A site that mixes oily and charged groups poses a double problem: a binder must cover the nonpolar side chains while leaving the polar ones either a partner or access to water. Our example is the IIA subunit of a PTS sugar transporter from Spiroplasma, and the binder is a helical miniprotein of 94 residues. All structures and binding effects here are computed estimates that only experiments could confirm.

Target sequence: MEKNQILKPEQIFLDIDESSQKETFIKIASVAKELNFINKEKKLIKAFYKREKESSTGFGDGFAIPHARNNDIKKPGIFFLRLKDGVEWDALDGNPVKIVIALIVPLDKASDTHLELLSKVAQRIIKPEVQKVLSTSKDKEKILKELMG

Starting binder: DKKKKEKLIEYLEEFLTAILTLIIALNNPKIVKKLKKQMMKILDKMKKVAKDDKKINREVNKLEKAVKKIKKGKKSNVSQLLEEFSSLLKVINQ

The binder approaches mainly with helices 1 and 4. Each variant makes one replacement in the baseline, the best design so far.

## Variant 1: position 85

Here is the call for phenylalanine 85 to tyrosine, in binder helix 4: predicted binding is flat. Either ring rests against target Ser119, and the added hydroxyl finds no evident partner. Elsewhere, the backbone of binder Leu82 gains a hydrogen bond to target Gln123, while binder Asn93 stops packing against target Asp112. Phe85 stays.

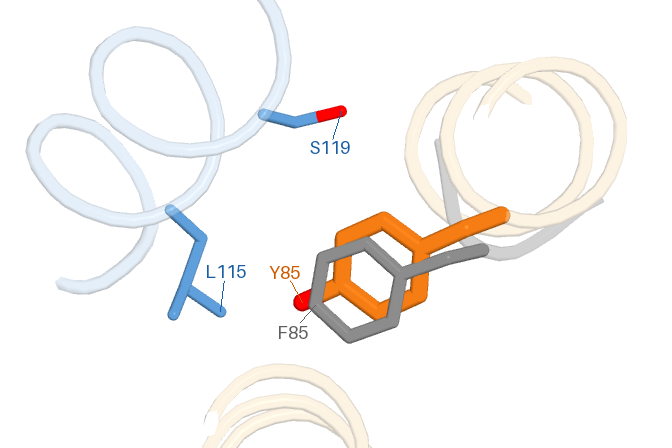
Phenylalanine 85 to tyrosine near target Leu115 and Ser119, with the old side chain gray, the new one orange and target residues blue. These views use one predicted model apiece and draw its polar contacts as dashes; the discussion ignores those that don't recur across predictions.

## Variant 2: position 16

Leucine 16 to isoleucine, when placed in helix 1 of the baseline, favorably shifts predicted binding. Leucine lies against target Leu115 and Leu118, whereas isoleucine meets Leu118 and Ser119, and binder Ile9 now reaches target Ala110. Since the two side chains are isomers, the gain probably comes from shape: branching nearer the backbone may fit this target helix better. Ile16 enters the baseline.

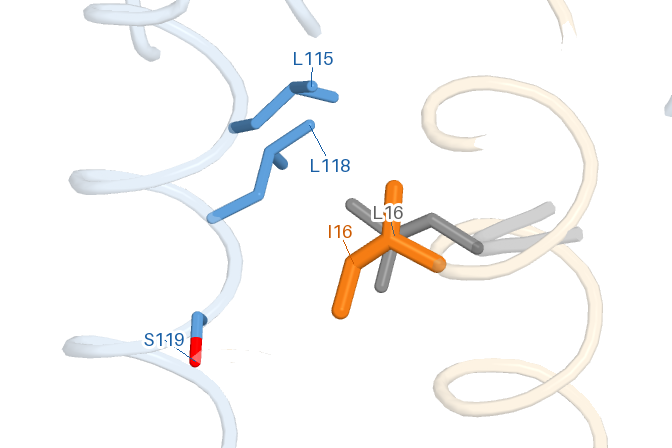
Leucine 16 to isoleucine beside target Leu115, Leu118 and Ser119.

## Variant 3: position 5

With lysine 5 to arginine, the binder is expected to hold the target much as before. Both positively charged side chains reach from the start of helix 1 to hydrogen-bond with the backbone of target Ala110. Arginine merely repeats what lysine does, and Lys5 remains.

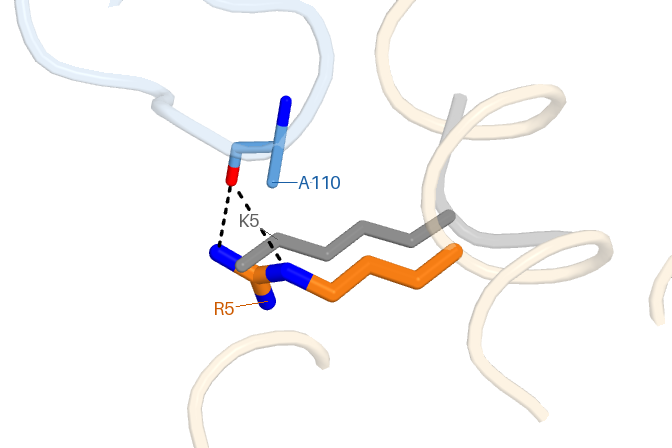
Lysine 5 to arginine beside target Ala110.

## Variant 4: position 17

The call for threonine 17 to glutamate, in helix 1, is that predicted binding goes up. Threonine only grazes target Arg51, Ser55 and Phe59. The longer, negatively charged glutamate forms a salt bridge with Arg51 and a hydrogen bond with His67. Supplying a partner for these polar target groups likely explains the gain, and Glu17 is carried forward.

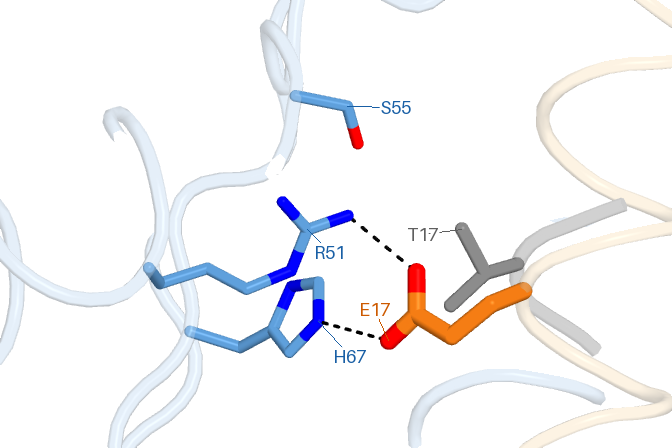
Threonine 17 to glutamate with target Arg51, Ser55 and His67.

## Variant 5: position 21

Threonine 21 to valine, one turn further along helix 1, shifts predicted binding unfavorably. Threonine hardly reaches target Leu92, while valine, with a methyl in place of the hydroxyl, packs against both Phe59 and Leu92. Added nonpolar contact is therefore no guarantee of improvement. Binder Ser86 loses a hydrogen bond to target Gln123, but other contacts are gained and the cause is unclear. The baseline keeps Thr21.

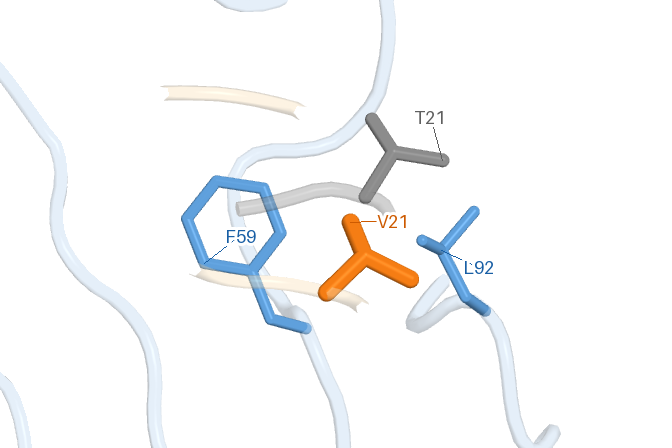
Threonine 21 to valine near target Phe59 and Leu92.

## Variant 6: position 47

With lysine 47 to glutamine, the binder may well bind just as before, according to the prediction. Neither side chain makes lasting contact with the target from this spot in helix 2, so removing the charge plausibly matters little. Lys47 stays.

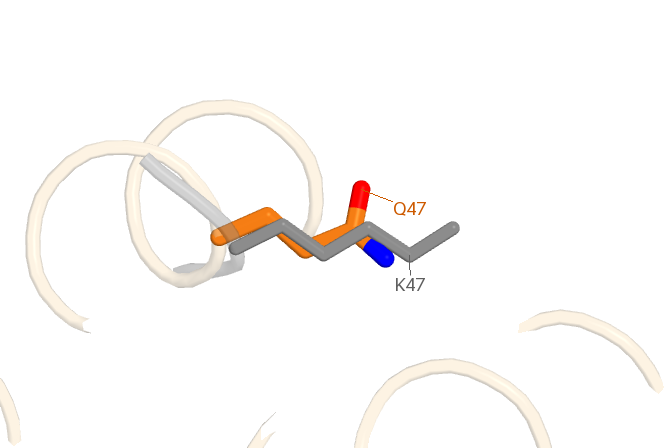
Lysine 47 to glutamine, with no target residue close enough to be drawn.

## Variant 7: position 24

Here is the call for isoleucine 24 to leucine, in helix 1: computed binding is up. Isoleucine touches target Gly58, Phe59 and Leu92. Leucine keeps Phe59 but otherwise settles against Gly60, Phe63 and Ile125. Binder Glu17 also gains packing with target Phe59, and binder Leu20 with target Ile65, although binder Phe85 leaves target Leu115. Branching further from the backbone seems to let the helix seat better in this hydrophobic patch. Leu24 joins the baseline.

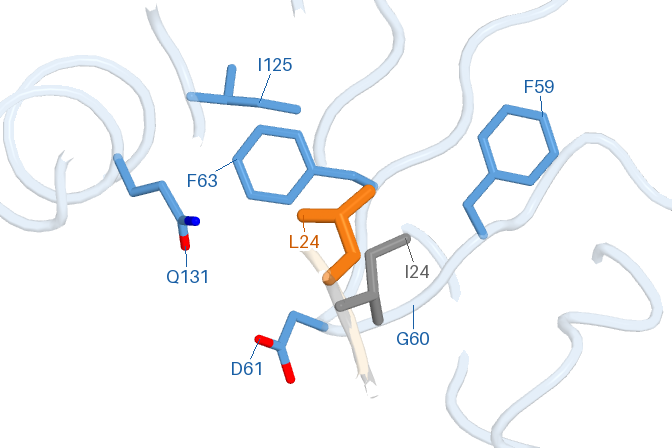
Isoleucine 24 to leucine, with the old binder laid onto the new pose, among target Phe59, Gly60, Asp61, Phe63, Ile125 and Gln131.

## Variant 8: position 21

Threonine 21 to alanine, placed in this baseline, moves predicted binding in a favorable direction. Threonine by now presses on both Phe59 and Leu92 of the target, while alanine touches only Phe59. A small side chain may let the helix lie more comfortably against the target loops, and alanine also favors helical structure more than threonine or valine does. Ala21 is adopted.

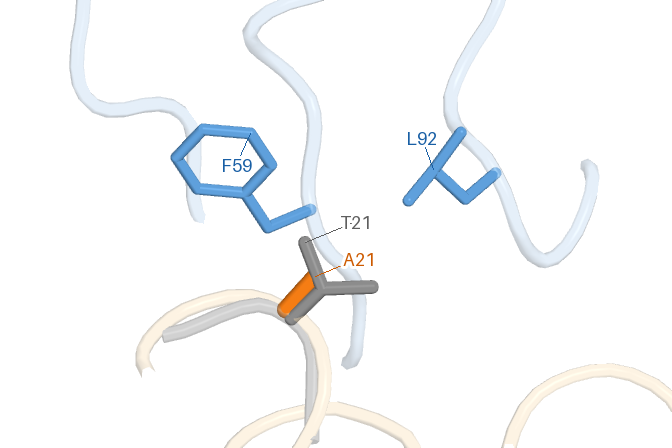
Threonine 21 to alanine near target Phe59 and Leu92.

## Variant 9: position 5

With lysine 5 to arginine, now in the updated baseline, the binder is predicted to bind about as avidly as before. Here lysine only brushes target Ala110, and arginine hydrogen-bonds to its backbone. Such a bond at the edge of an interface competes with water, which may be why it adds so little. Lys5 is retained.

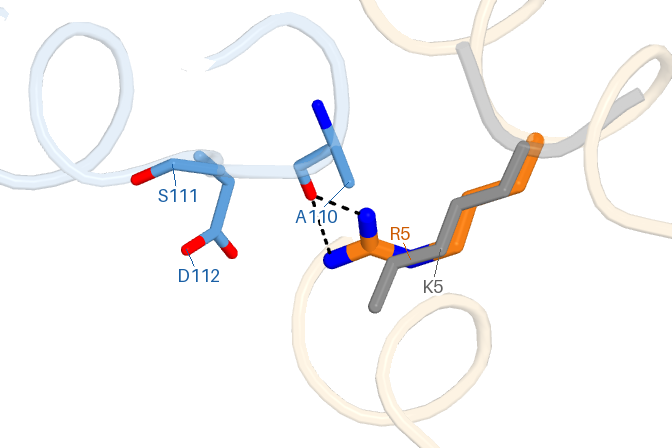
Lysine 5 to arginine near target Ala110, Ser111 and Asp112.

## Variant 10: position 12

For leucine 12 to methionine, in helix 1, the call is no real change in predicted binding. Both nonpolar side chains cover target Leu115, and binder Leu89 picks up contact with target Asp112. The position appears to accept a branched or an unbranched chain of this size. Leu12 remains.

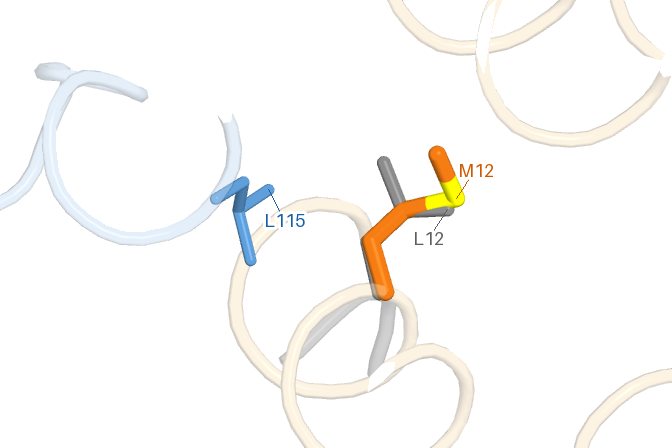
Leucine 12 to methionine against target Leu115.

## Variant 11: position 86

Serine 86 to glutamine, when placed in helix 4, leaves predicted binding about where it was. Serine makes only glancing contact with target Ser119 and Gln123, whereas glutamine is long enough to hydrogen-bond to both. The cost of taking these groups from water and fixing a flexible side chain may cancel the benefit. Ser86 stays.

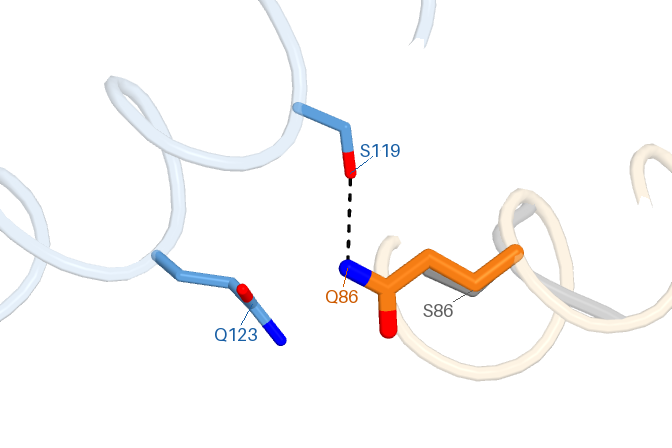
Serine 86 to glutamine with target Ser119 and Gln123.

## Variant 12: position 24

With leucine 24 to tyrosine, the binder is expected to bind far less avidly. Tyrosine keeps leucine's contacts with target Phe59, Gly60, Phe63 and Ile125 and extends to Asp61. Despite some gains on helix 4, binder Leu20 loses target Leu118, binder Ile23 loses target Ile125, and binder Ile31 loses target Asp93. The large, rigid ring probably pushes its neighbors out of place. Leu24 is kept.

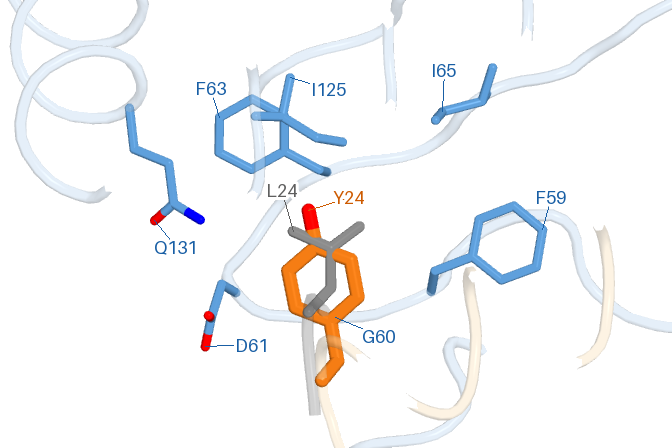
Leucine 24 to tyrosine among target Phe59, Gly60, Asp61, Phe63, Ile65, Ile125 and Gln131.

## Variant 13: position 16

Here is the call for isoleucine 16 to threonine: predicted binding is sharply down. Both residues touch target Leu118 and Ser119. Binder Leu20 and Leu82 even gain contacts, though binder Phe85 loses target Ser119. Threonine shares isoleucine's branching but is smaller and polar, so the likely penalty is poorer filling and a hydroxyl placed against a leucine. Ile16 remains.

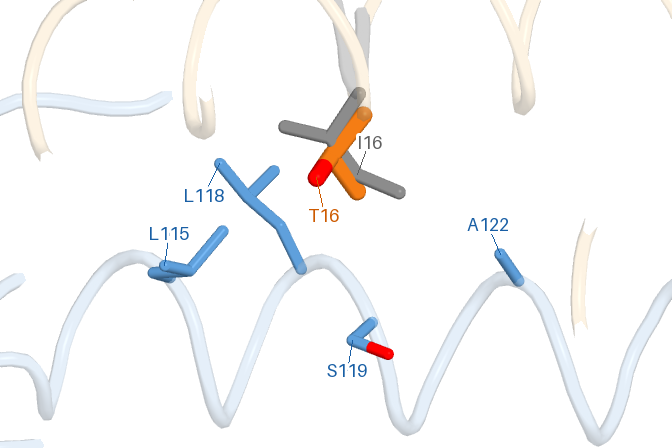
Isoleucine 16 to threonine facing target Leu115, Leu118, Ser119 and Ala122.

## Variant 14: position 9

Isoleucine 9 to methionine, set into helix 1 of the baseline, shifts computed binding unfavorably. Isoleucine sits against target Ala110. Methionine reaches instead to Ser111, Asp112 and Leu115, and binder Glu6 loses its contact with target Lys109. The longer, more flexible chain may disturb the fit against this largely polar loop. Ile9 stays.

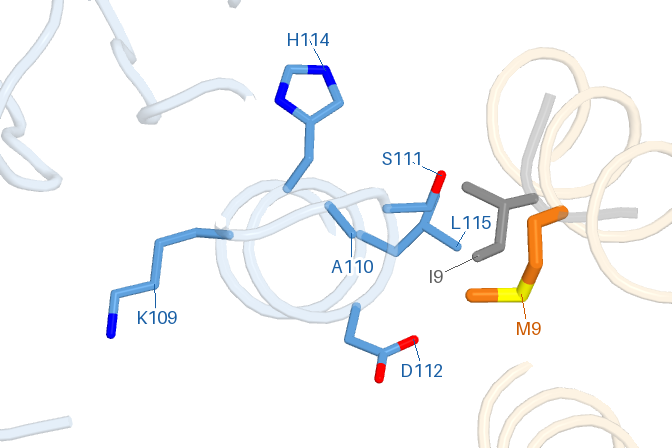
Isoleucine 9 to methionine near target Lys109, Ala110, Ser111, Asp112, His114 and Leu115.

## Variant 15: position 21

With alanine 21 to isoleucine, the binder may well hold the target less avidly, the prediction indicates. Isoleucine adds target Leu92 to alanine's contact with Phe59. Further along the helix, binder Glu13 loses its hydrogen bond and packing with target His114, and binder Glu6 loses target Lys109. Bulk here may tilt the helix, consistent with the results for valine and alanine. Ala21 is kept.

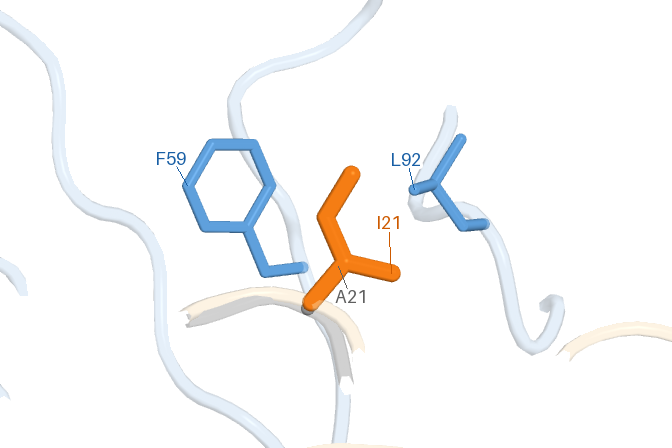
Alanine 21 to isoleucine near target Phe59 and Leu92.

## The resulting design

The best design overall is the one reached in variant 8. It carries leucine 16 to isoleucine, threonine 17 to glutamate, threonine 21 to alanine and isoleucine 24 to leucine, all in helix 1. It is predicted to bind far better than the starting design, and its interface is modelled with confidence.

Final binder: DKKKKEKLIEYLEEFIEAILALILALNNPKIVKKLKKQMMKILDKMKKVAKDDKKINREVNKLEKAVKKIKKGKKSNVSQLLEEFSSLLKVINQ

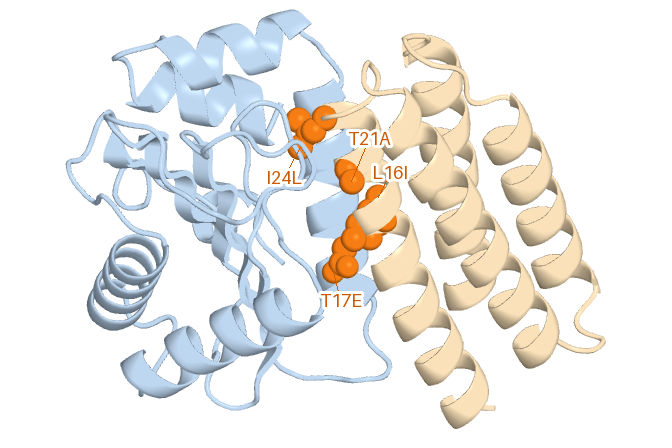
The whole final complex, with the target pale blue, the binder pale orange and side chains that differ from the start as orange spheres.

## What this target asks of a binder

The predictions favor a well-fitted aliphatic face on helix 1. Position 16 does best with isoleucine against target Leu118 and Ser119, and position 24 with leucine among target Phe59, Phe63 and Ile125. Position 21 prefers a small alanine beside target Phe59, position 9 prefers isoleucine to methionine, and position 12 accepts leucine or methionine. Binder Leu20, Ile23 and Ile31, with Val78, Leu82 and Leu89 on helix 4, extend the modelled packing, although none was varied.

Next to this face, the predictions favor negative charge. Binder Glu17 pairs with target Arg51 and His67, and the unvaried binder Glu13 with target Arg69 and His114.

The choices they disfavor are tyrosine at 24, a small polar threonine at 16, branched bulk at 21 and the longer reach of methionine at 9. Extra hydrogen bonds from positions 5 and 86, or a hydroxyl at 85, bring little predicted benefit. On this surface, a side chain's size and shape appear to matter more than how many neighbors it touches.